The target was a gammaproteobacterial protein annotated as polyhydroxyalkanoic acid synthase, possibly a single domain of it, and the binder was a 125-residue nanobody.

Target sequence: MAKISLTRAHQLGGAEVHRRVDALAQKLVTRFGGHYQWHDAAVRYQRAGGVDAVIECGAENIRIDVTLGPLAGFLRDTIERELNAALDSHLGG

Starting nanobody: QVQLVESGGGVVQTGDSLMLSCTVSGHTSNIFSMGWFRQTPRKQREFVAAINVRSGPTIYGNSVKGRFTVSRDNAKNMVYLRMNSLKPEDTAVYFCAVLVVPDEDPEGILFKIYWGQGTQVTVSS

This is the structural model for those sequences.
Amino acid sequence: MAKISLTRAHQLGGAEVHRRVDALAQKLVTRFGGHYQWHDAAVRYQRAGGVDAVIECGAENIRIDVTLGPLAGFLRDTIERELNAALDSHLGG
Amino acid sequence: QVQLVESGGGVVQTGDSLMLSCTVSGHTSNIFSMGWFRQTPRKQREFVAAINVRSGPTIYGNSVKGRFTVSRDNAKNMVYLRMNSLKPEDTAVYFCAVLVVPDEDPEGILFKIYWGQGTQVTVSS
């Protein structure tokens, strides 16, 4: 199993980070299928094909932990680069 | 779209060897990786083996490492699973799966996985 762990600082309020993470999770479901659920300040996104992501919304940072199934594990480096880009885009500004 | 057909399943005895084959047809140029999974009556699919069909690396589940070998014939778009030293615990429906990365998404975030129908392997005592 391939794993990706990323952390990003933010200066958003709790409600704003929740909204942005929820919008990201909704976009993932719309584009790739799967489902997500909130548990306290974290969202867990799961889709067929072995993608399991947990996004924890901290007061000053967001932590993303992704577990990739064996077929997708060969794409780990590519997916990590895309996650970094998405975090920069959605948490910037 | 791709289509997958498994073959080679059957009933064998403990200690036997068996080779499964998976034929992939359709738009095969975008295949990135292929693998084998198995499912027992509790409906949890267990990872068995996978291969990056473009570059060659393989990975195996812990319960089959050293006994099973995954390989691919690129010219025929086939993937194989050689199963040696079979045990009753290997009894399962074996599924072939392929991961496809569309040309429109070279970063691979839009990958899709296609599954075969499965083939039964039964290992008798």

The site comprised a largely hydrophobic helical stretch from Leu71 to Glu82, the preceding Pro70, helical Arg31 and Phe32, and strand and loop residues from Arg47 to Val51. Numbering is sequential along each chain and follows no antibody scheme. All structures and binding effects were computed rather than measured, and may be mistaken. Each design was made from the best one so far, called the baseline.

## Design 1: positions 52 and 59

In CDR2, asparagine 52 was changed to methionine and isoleucine 59 to valine. Both original residues lay against target Phe74, and Ile59 also reached target Pro70. The predicted effect on binding, judged against the baseline, was a reduction. Both replacements kept Phe74, but Val59 lost Pro70. Either that loss or the removal of polar Asn52 could have been responsible.

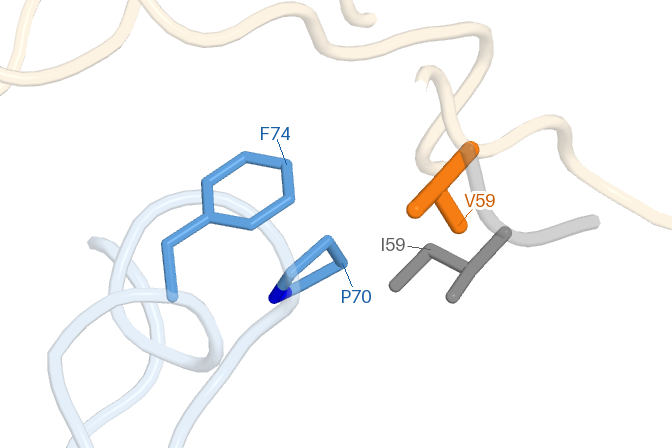
Isoleucine 59 to valine, with the old side chain in gray, the new one in orange, and target Pro70 and Phe74 in blue. The close-ups each come from a single predicted structure, whose polar contacts are dashed; the text follows the consensus of the predictions, so the two can differ.

## Design 2: positions 33 and 103

This design changed serine 33 to valine in CDR1 and aspartate 103 to glutamate in CDR3. Ser33 touched target Phe74 and hydrogen-bonded to the backbone of target Leu71, while Asp103 had no stable contact. Modelled binding was judged better, and the design became the baseline. Val33 kept Phe74 without the hydrogen bond, and Glu103 remained unengaged. Binder Phe111 gained target Gly49, and binder Leu99 lost target Ala72. A small nonpolar group may have suited the Phe74 ring, although neither substitution was tested alone.

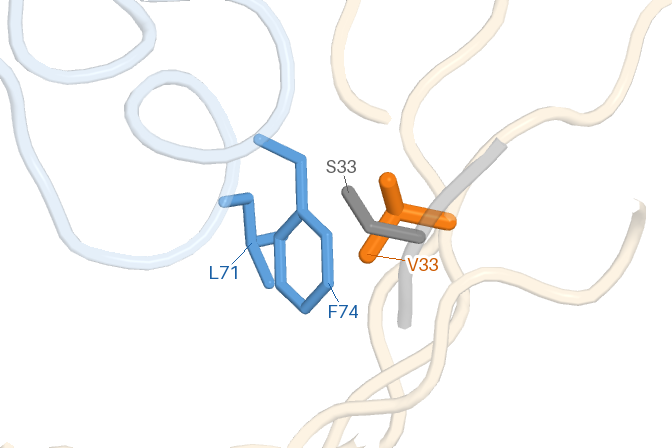
Serine 33 to valine, beside target Leu71 and Phe74.

## Design 3: positions 111 and 112

The substitutions were phenylalanine 111 to methionine and lysine 112 to glutamine, both in CDR3. Phe111 sat among target Arg47, Gly49, Val51, Ala72 and Leu75, with a backbone hydrogen bond to Arg47. Lys112 had no lasting partner. Weaker binding was computed. Met111 kept the bond and reached target Ile79 but lost the packing with Arg47, Gly49 and Val51, while Gln112 grazed Arg47. A flexible chain probably filled this space less well than a ring.

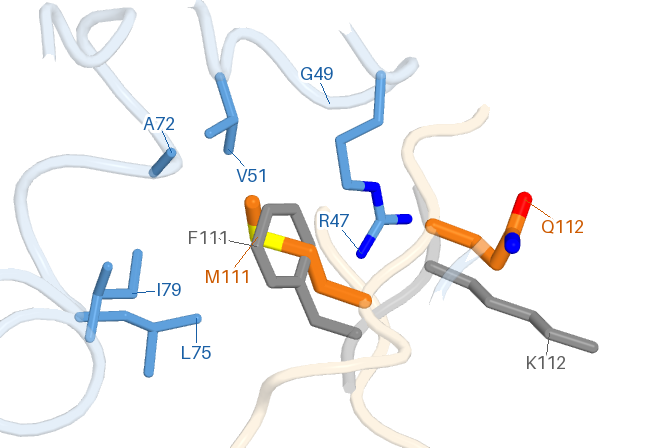
Phenylalanine 111 to methionine and lysine 112 to glutamine, with target Arg47, Val51, Leu75 and Ile79.

## Design 4: positions 107 and 111

In CDR3, glutamate 107 was changed to glycine and phenylalanine 111 to histidine. Glu107 lay against the like-charged target Glu82, and Phe111 bridged the target's strands and helix. The effect on predicted binding was a reduction. Gly107 formed a backbone hydrogen bond with target Ile79, and binder Leu99 regained target Ala72, but His111 held only target Ala72 and Leu75. The smaller, more polar ring may have cost more than any relief of charge repulsion returned.

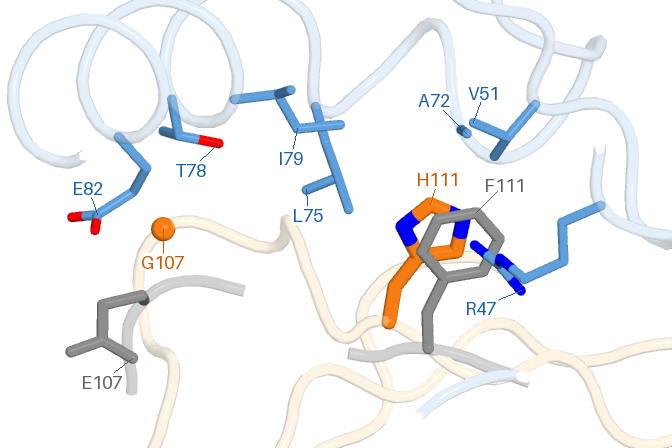
Phenylalanine 111 to histidine and glutamate 107 to glycine, with target Arg47, Leu75, Ile79 and Glu82.

## Design 5: positions 33 and 97

This design changed valine 33 to tyrosine and, in CDR3, alanine 97 to phenylalanine. Val33 rested on target Phe74, and Ala97 brushed target Leu71. Modelled binding was judged far worse, and the nanobody could not be placed reliably. Two large rings may have crowded the target helix, but there were no contacts to confirm this.

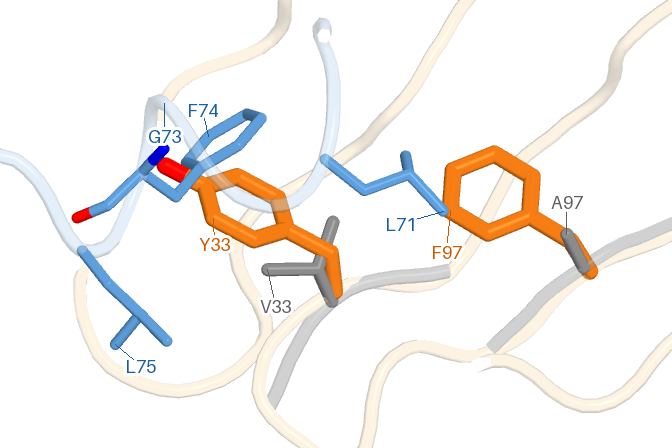
Valine 33 to tyrosine and alanine 97 to phenylalanine, overlaid on the baseline pose near target Leu71, Gly73, Phe74 and Leu75.

## Design 6: positions 110 and 111

CDR3 leucine 110 and phenylalanine 111 were each changed to isoleucine. Leu110 touched target Phe32, and Phe111 lay between target Arg47 and Leu75. Much weaker binding was computed. Ile110 only skimmed target Arg31, and Ile111 met target Phe32 and Leu75 without the Arg47 bond. Binder Ile109 also lost target Phe32 and Glu82, suggesting that the β-branched replacements had displaced the loop.

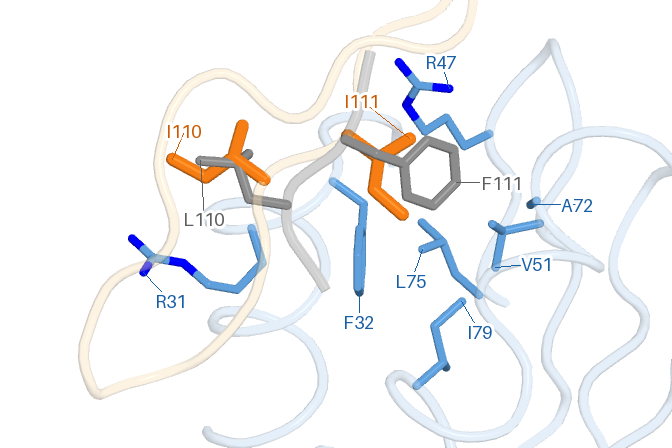
Phenylalanine 111 and leucine 110 to isoleucine, with target Arg31, Phe32, Arg47 and Leu75.

## Design 7: positions 52 and 59

Asparagine 52 and isoleucine 59, both adjoining target Phe74, were each changed to leucine. The predicted effect was a reduction in binding. Both leucines retained Phe74, but Leu59 lost target Pro70. As in design 1, the cost of a hydrophobic residue at 52 could not be separated from that of reshaping 59.

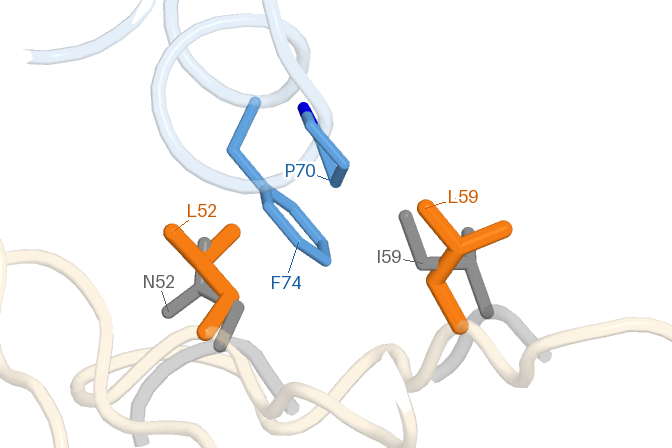
Isoleucine 59 and asparagine 52 to leucine, beside target Pro70 and Phe74.

## Design 8: positions 33 and 107

The substitutions were valine 33 to isoleucine and glutamate 107 to asparagine, at residues touching target Phe74 and Glu82 respectively. Against the baseline, modelled binding was judged worse. Ile33 kept Phe74, and Asn107 replaced the like-charge pairing with a hydrogen bond to Glu82. These contacts did not explain the decline, although room at position 33 may have been limited.

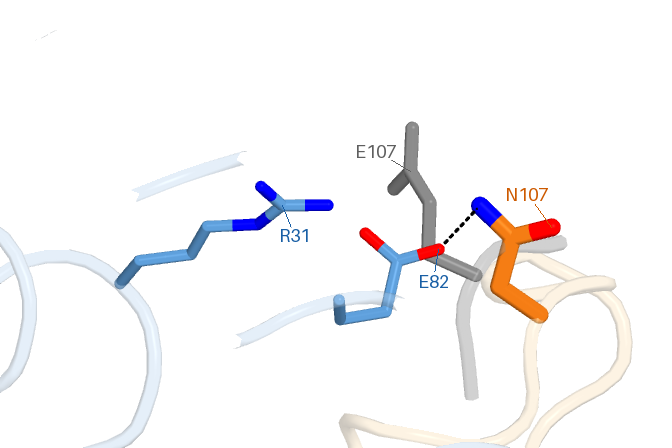
Glutamate 107 to asparagine, near target Arg31 and Glu82.

## Design 9: positions 109 and 113

In CDR3, isoleucine 109 was changed to alanine and isoleucine 113 to threonine. Ile109 contacted target Phe32 and Glu82, and Ile113 contacted target Gly49 and Leu71. Essentially unaltered binding was computed, and the baseline was retained. Ala109 grazed target Thr30 and Arg31, while Thr113 kept only Gly49. Binder Phe111 lost Gly49, but binder Leu110 gained target Thr78. Neither isoleucine appeared essential.

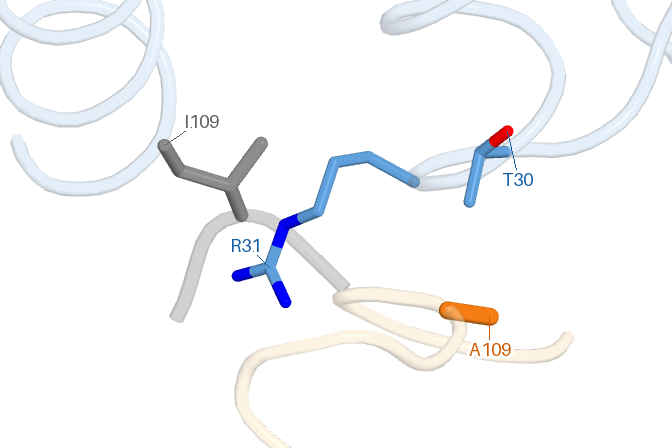
Isoleucine 109 to alanine, near target Thr30 and Arg31, with the earlier binder overlaid on the new pose.

## Design 10: positions 109 and 110

This design changed isoleucine 109 to tyrosine and leucine 110 to asparagine. Both old residues touched target Phe32, and Ile109 also met target Glu82. The predicted effect on binding was an improvement, and both substitutions entered the baseline. The new residues preserved those contacts, and Tyr109 added target Thr78. Polar groups may have suited this partly charged edge of the site.

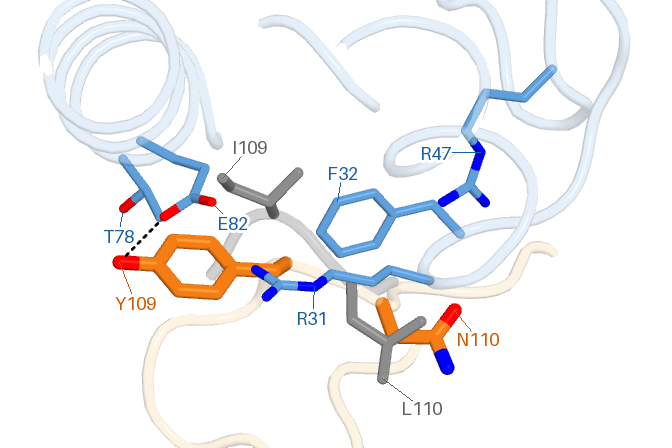
Isoleucine 109 to tyrosine and leucine 110 to asparagine, with target Arg31, Phe32, Thr78 and Glu82.

## Design 11: positions 50 and 107

The substitutions were alanine 50 to isoleucine, in CDR2, and glutamate 107 to tryptophan. Ala50 lay against target Phe74, while Glu107 now only brushed target Thr78. Modelled binding was judged far worse, and no dependable arrangement of the complex emerged. Added bulk at either position may have obstructed the fit.

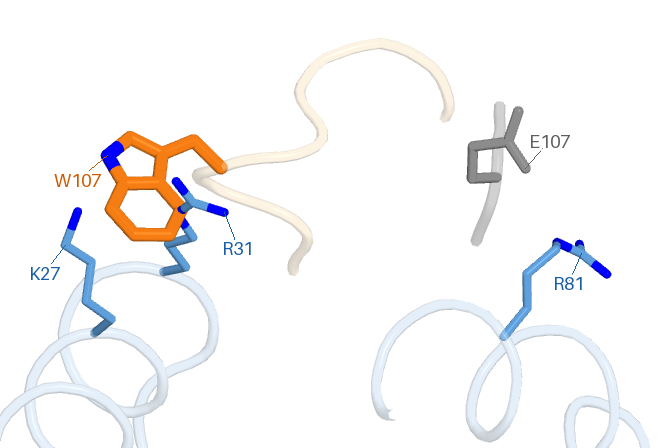
Glutamate 107 to tryptophan, overlaid on the baseline pose near target Lys27, Arg31 and Arg81.

## Design 12: positions 109 and 113

Tyrosine 109 and isoleucine 113 were each changed to leucine. Tyr109 touched target Phe32, Thr78 and Glu82, and Ile113 touched target Gly49 and Leu71. Computed binding was about the same, so the baseline stood. Leu109 exchanged Thr78 for target Ile79 and made a backbone hydrogen bond to target Arg47, while Leu113 kept both partners. An aromatic ring therefore seemed unnecessary at 109.

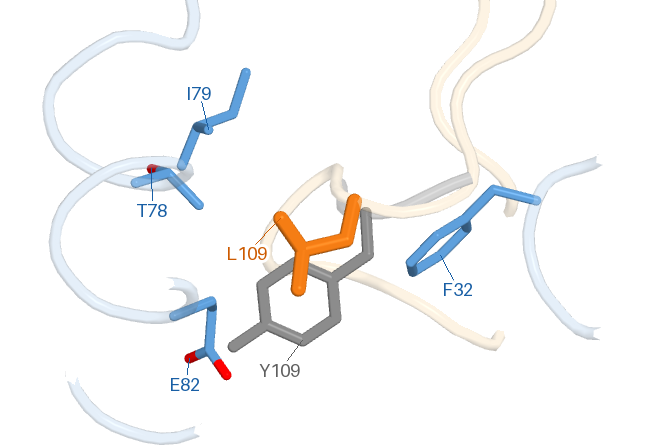
Tyrosine 109 to leucine, with target Phe32, Thr78, Ile79 and Glu82.

## Design 13: positions 108 and 109

In CDR3, glycine 108 was changed to serine and tyrosine 109 to alanine. Gly108 skimmed target Leu75, and Tyr109 lay across target Phe32, Thr78 and Glu82. The effect on predicted binding was an improvement, making this the baseline. Ser108 lightly contacted target Arg31, Thr78 and Glu82. Ala109 sat against target Ile79 and Glu82, with a backbone hydrogen bond to the latter. The loop may have settled closer to the helix. Alanine had lacked these contacts in design 9, so its neighbors probably mattered.

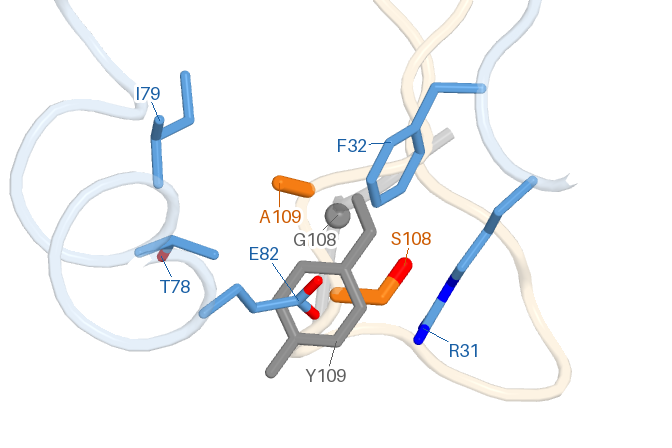
Tyrosine 109 to alanine and glycine 108 to serine, with target Phe32, Thr78, Ile79 and Glu82.

## Design 14: positions 32 and 51

This design changed binder phenylalanine 32 to isoleucine in CDR1 and isoleucine 51 to tyrosine in CDR2. The phenylalanine rested on target Phe74 and Leu75, while Ile51 grazed Phe74. Modelled binding was judged equivalent, and neither substitution was kept. Ile32 had no stable contact and Tyr51 stayed marginal. Binder Ile59 lost target Pro70, and binder Val101 lost target Leu75. The contacts did not explain why these losses were tolerated.

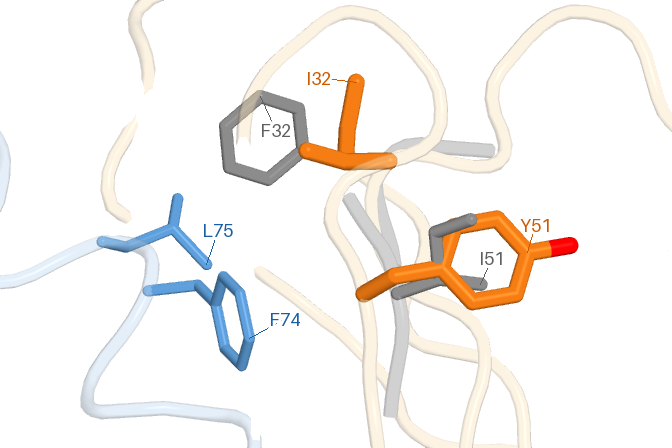
Binder phenylalanine 32 to isoleucine and isoleucine 51 to tyrosine, near target Phe74 and Leu75.

## Design 15: positions 109 and 111

The substitutions were alanine 109 to proline and phenylalanine 111 to isoleucine, at residues whose backbones bonded to target Glu82 and Arg47 respectively. Much weaker binding was computed. Pro109 disengaged, Ile111 held only target Leu75, and binder Asn110 lost target Phe32, although binder Val33 gained target Leu71. Proline cannot donate a backbone hydrogen bond, which together with the missing ring probably unseated the loop.

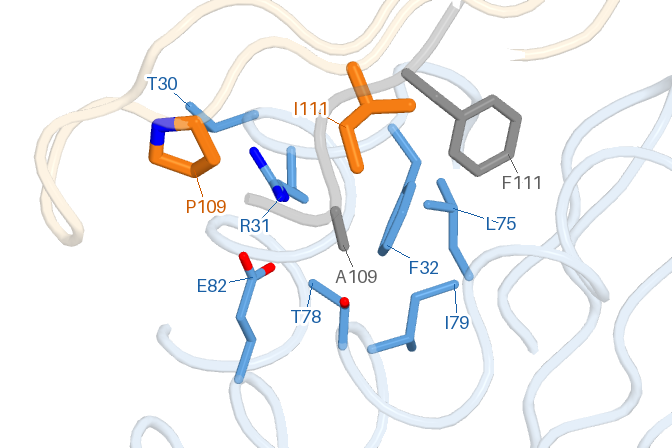
Phenylalanine 111 to isoleucine and alanine 109 to proline, with target Phe32, Leu75, Ile79 and Glu82.

## Design 16: positions 50 and 110

Alanine 50 was changed to leucine and asparagine 110 to phenylalanine. Ala50 touched target Phe74, while Asn110 touched target Phe32 and hydrogen-bonded to the backbone of target Arg31. The predicted effect on binding was a large reduction. Leu50 added target Pro70 and Leu71, and binder Val33 gained Leu71, but binder Phe37 and Ile59 lost Pro70. Phe110 kept Phe32 without the Arg31 bond, and binder Ala109 lost its bond to target Glu82. Extra bulk seemed to have displaced more useful interactions.

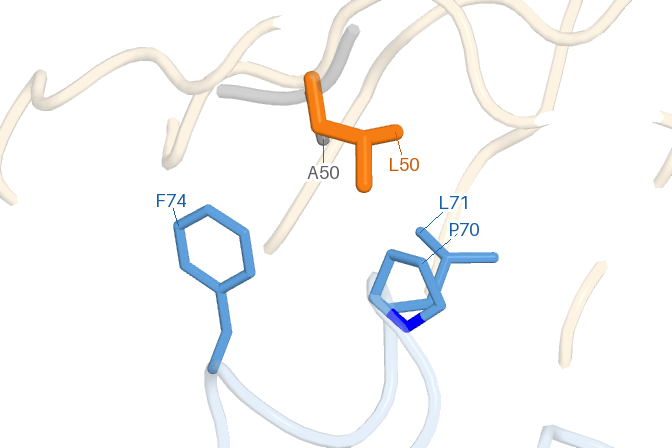
Alanine 50 to leucine, beside target Pro70, Leu71 and Phe74.

## Design 17: positions 105 and 111

In CDR3, aspartate 105 was changed to tyrosine and phenylalanine 111 to glutamate. Asp105 formed a salt bridge with target Arg31, and Phe111 filled the space lined by target Val51, Ala72 and Leu75. Modelled binding was judged far worse, and the nanobody's placement was too uncertain to assign contacts. Removing the salt bridge and putting a charge into nonpolar surroundings were both plausible causes.

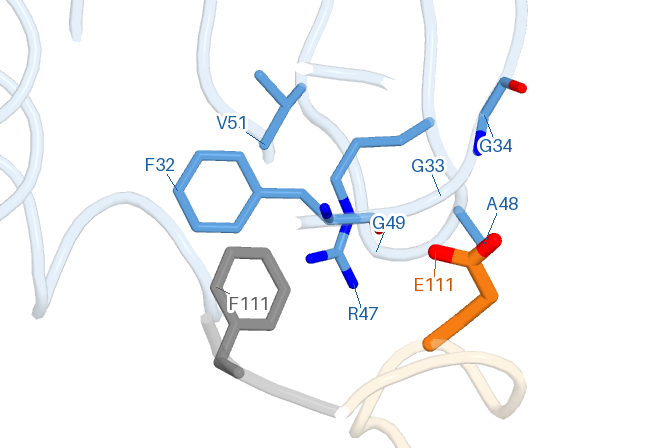
Phenylalanine 111 to glutamate, overlaid on the baseline pose near target Phe32, Arg47, Gly49 and Val51.

## Design 18: positions 59 and 108

This design changed isoleucine 59 to glutamine and serine 108 to asparagine. Ile59 contacted target Pro70 and Phe74, and Ser108 brushed target Arg31, Thr78 and Glu82. Essentially unaltered binding was computed, leaving the baseline in place. Gln59 kept only Phe74, and Asn108 remained peripheral. Contact between position 59 and Pro70 thus seemed dispensable, pointing tentatively to position 52 in designs 1 and 7.

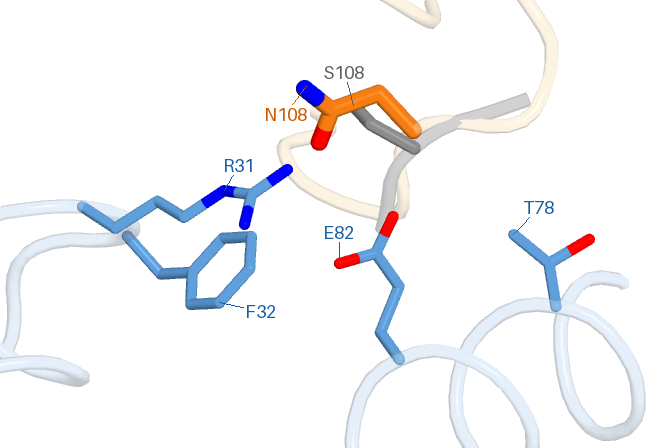
Serine 108 to asparagine, near target Arg31, Phe32, Thr78 and Glu82.

## Design 19: positions 97 and 110

The substitutions were alanine 97 to leucine and asparagine 110 to tyrosine. Ala97 grazed target Leu71, and Asn110 engaged target Phe32 and the Arg31 backbone. The predicted effect on binding was a reduction. Leu97 met Leu71 more fully, but binder Phe37 lost target Pro70, and Tyr110 kept only Phe32. As in design 16, crowding or the lost hydrogen bond may have outweighed the added packing.

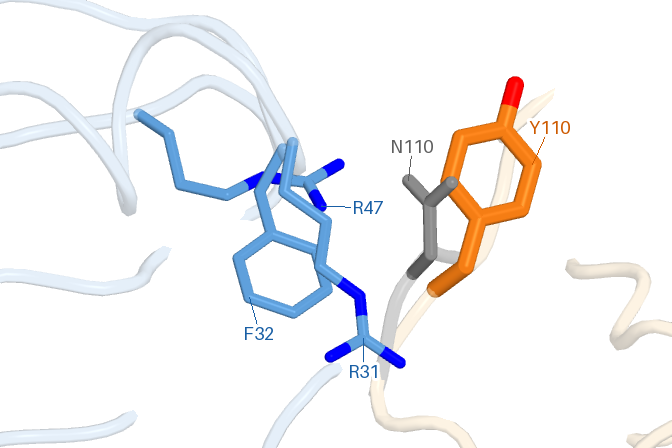
Asparagine 110 to tyrosine, near target Arg31, Phe32 and Arg47.

## What the predictions favored

Design 13 was the best overall, with predicted binding far better than that of the starting nanobody and an interface modelled with moderate confidence. It carried serine 33 to valine, aspartate 103 to glutamate, glycine 108 to serine, isoleucine 109 to alanine and leucine 110 to asparagine.

Final sequence: QVQLVESGGGVVQTGDSLMLSCTVSGHTSNIFVMGWFRQTPRKQREFVAAINVRSGPTIYGNSVKGRFTVSRDNAKNMVYLRMNSLKPEDTAVYFCAVLVVPEEDPESANFKIYWGQGTQVTVSS

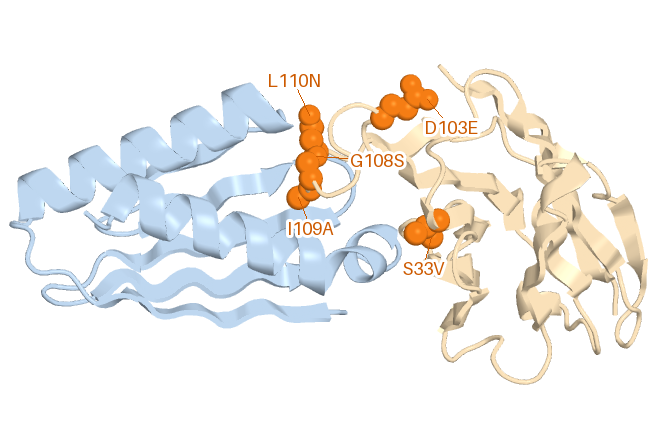
The final complex, with the target in pale blue, the binder in pale orange and side chains that differ from the start as orange spheres.

Because substitutions always came in pairs, preferences at single positions remained inferences. The predictions most consistently favored phenylalanine at binder position 111, set among target Arg47, Gly49, Val51, Ala72 and Leu75. Every design with methionine, histidine, isoleucine or glutamate there fared worse. Around this anchor they favored polar links, from binder Asp105 and Asn110 to target Arg31 and from the binder Ala109 backbone to target Glu82. Binder positions 59, 108, 109 and 113 accepted varied side chains.

Facing target Pro70, Leu71 and Phe74, the predictions favored the compact binder residues Val33, Ala50 and Ala97, alongside Asn52 and the framework rings of Phe37 and Phe47. They disfavored designs with larger side chains at binder positions 33, 50 or 97, hydrophobic residues at 52, replacements for Glu107, proline at 109 or aromatic residues at 110.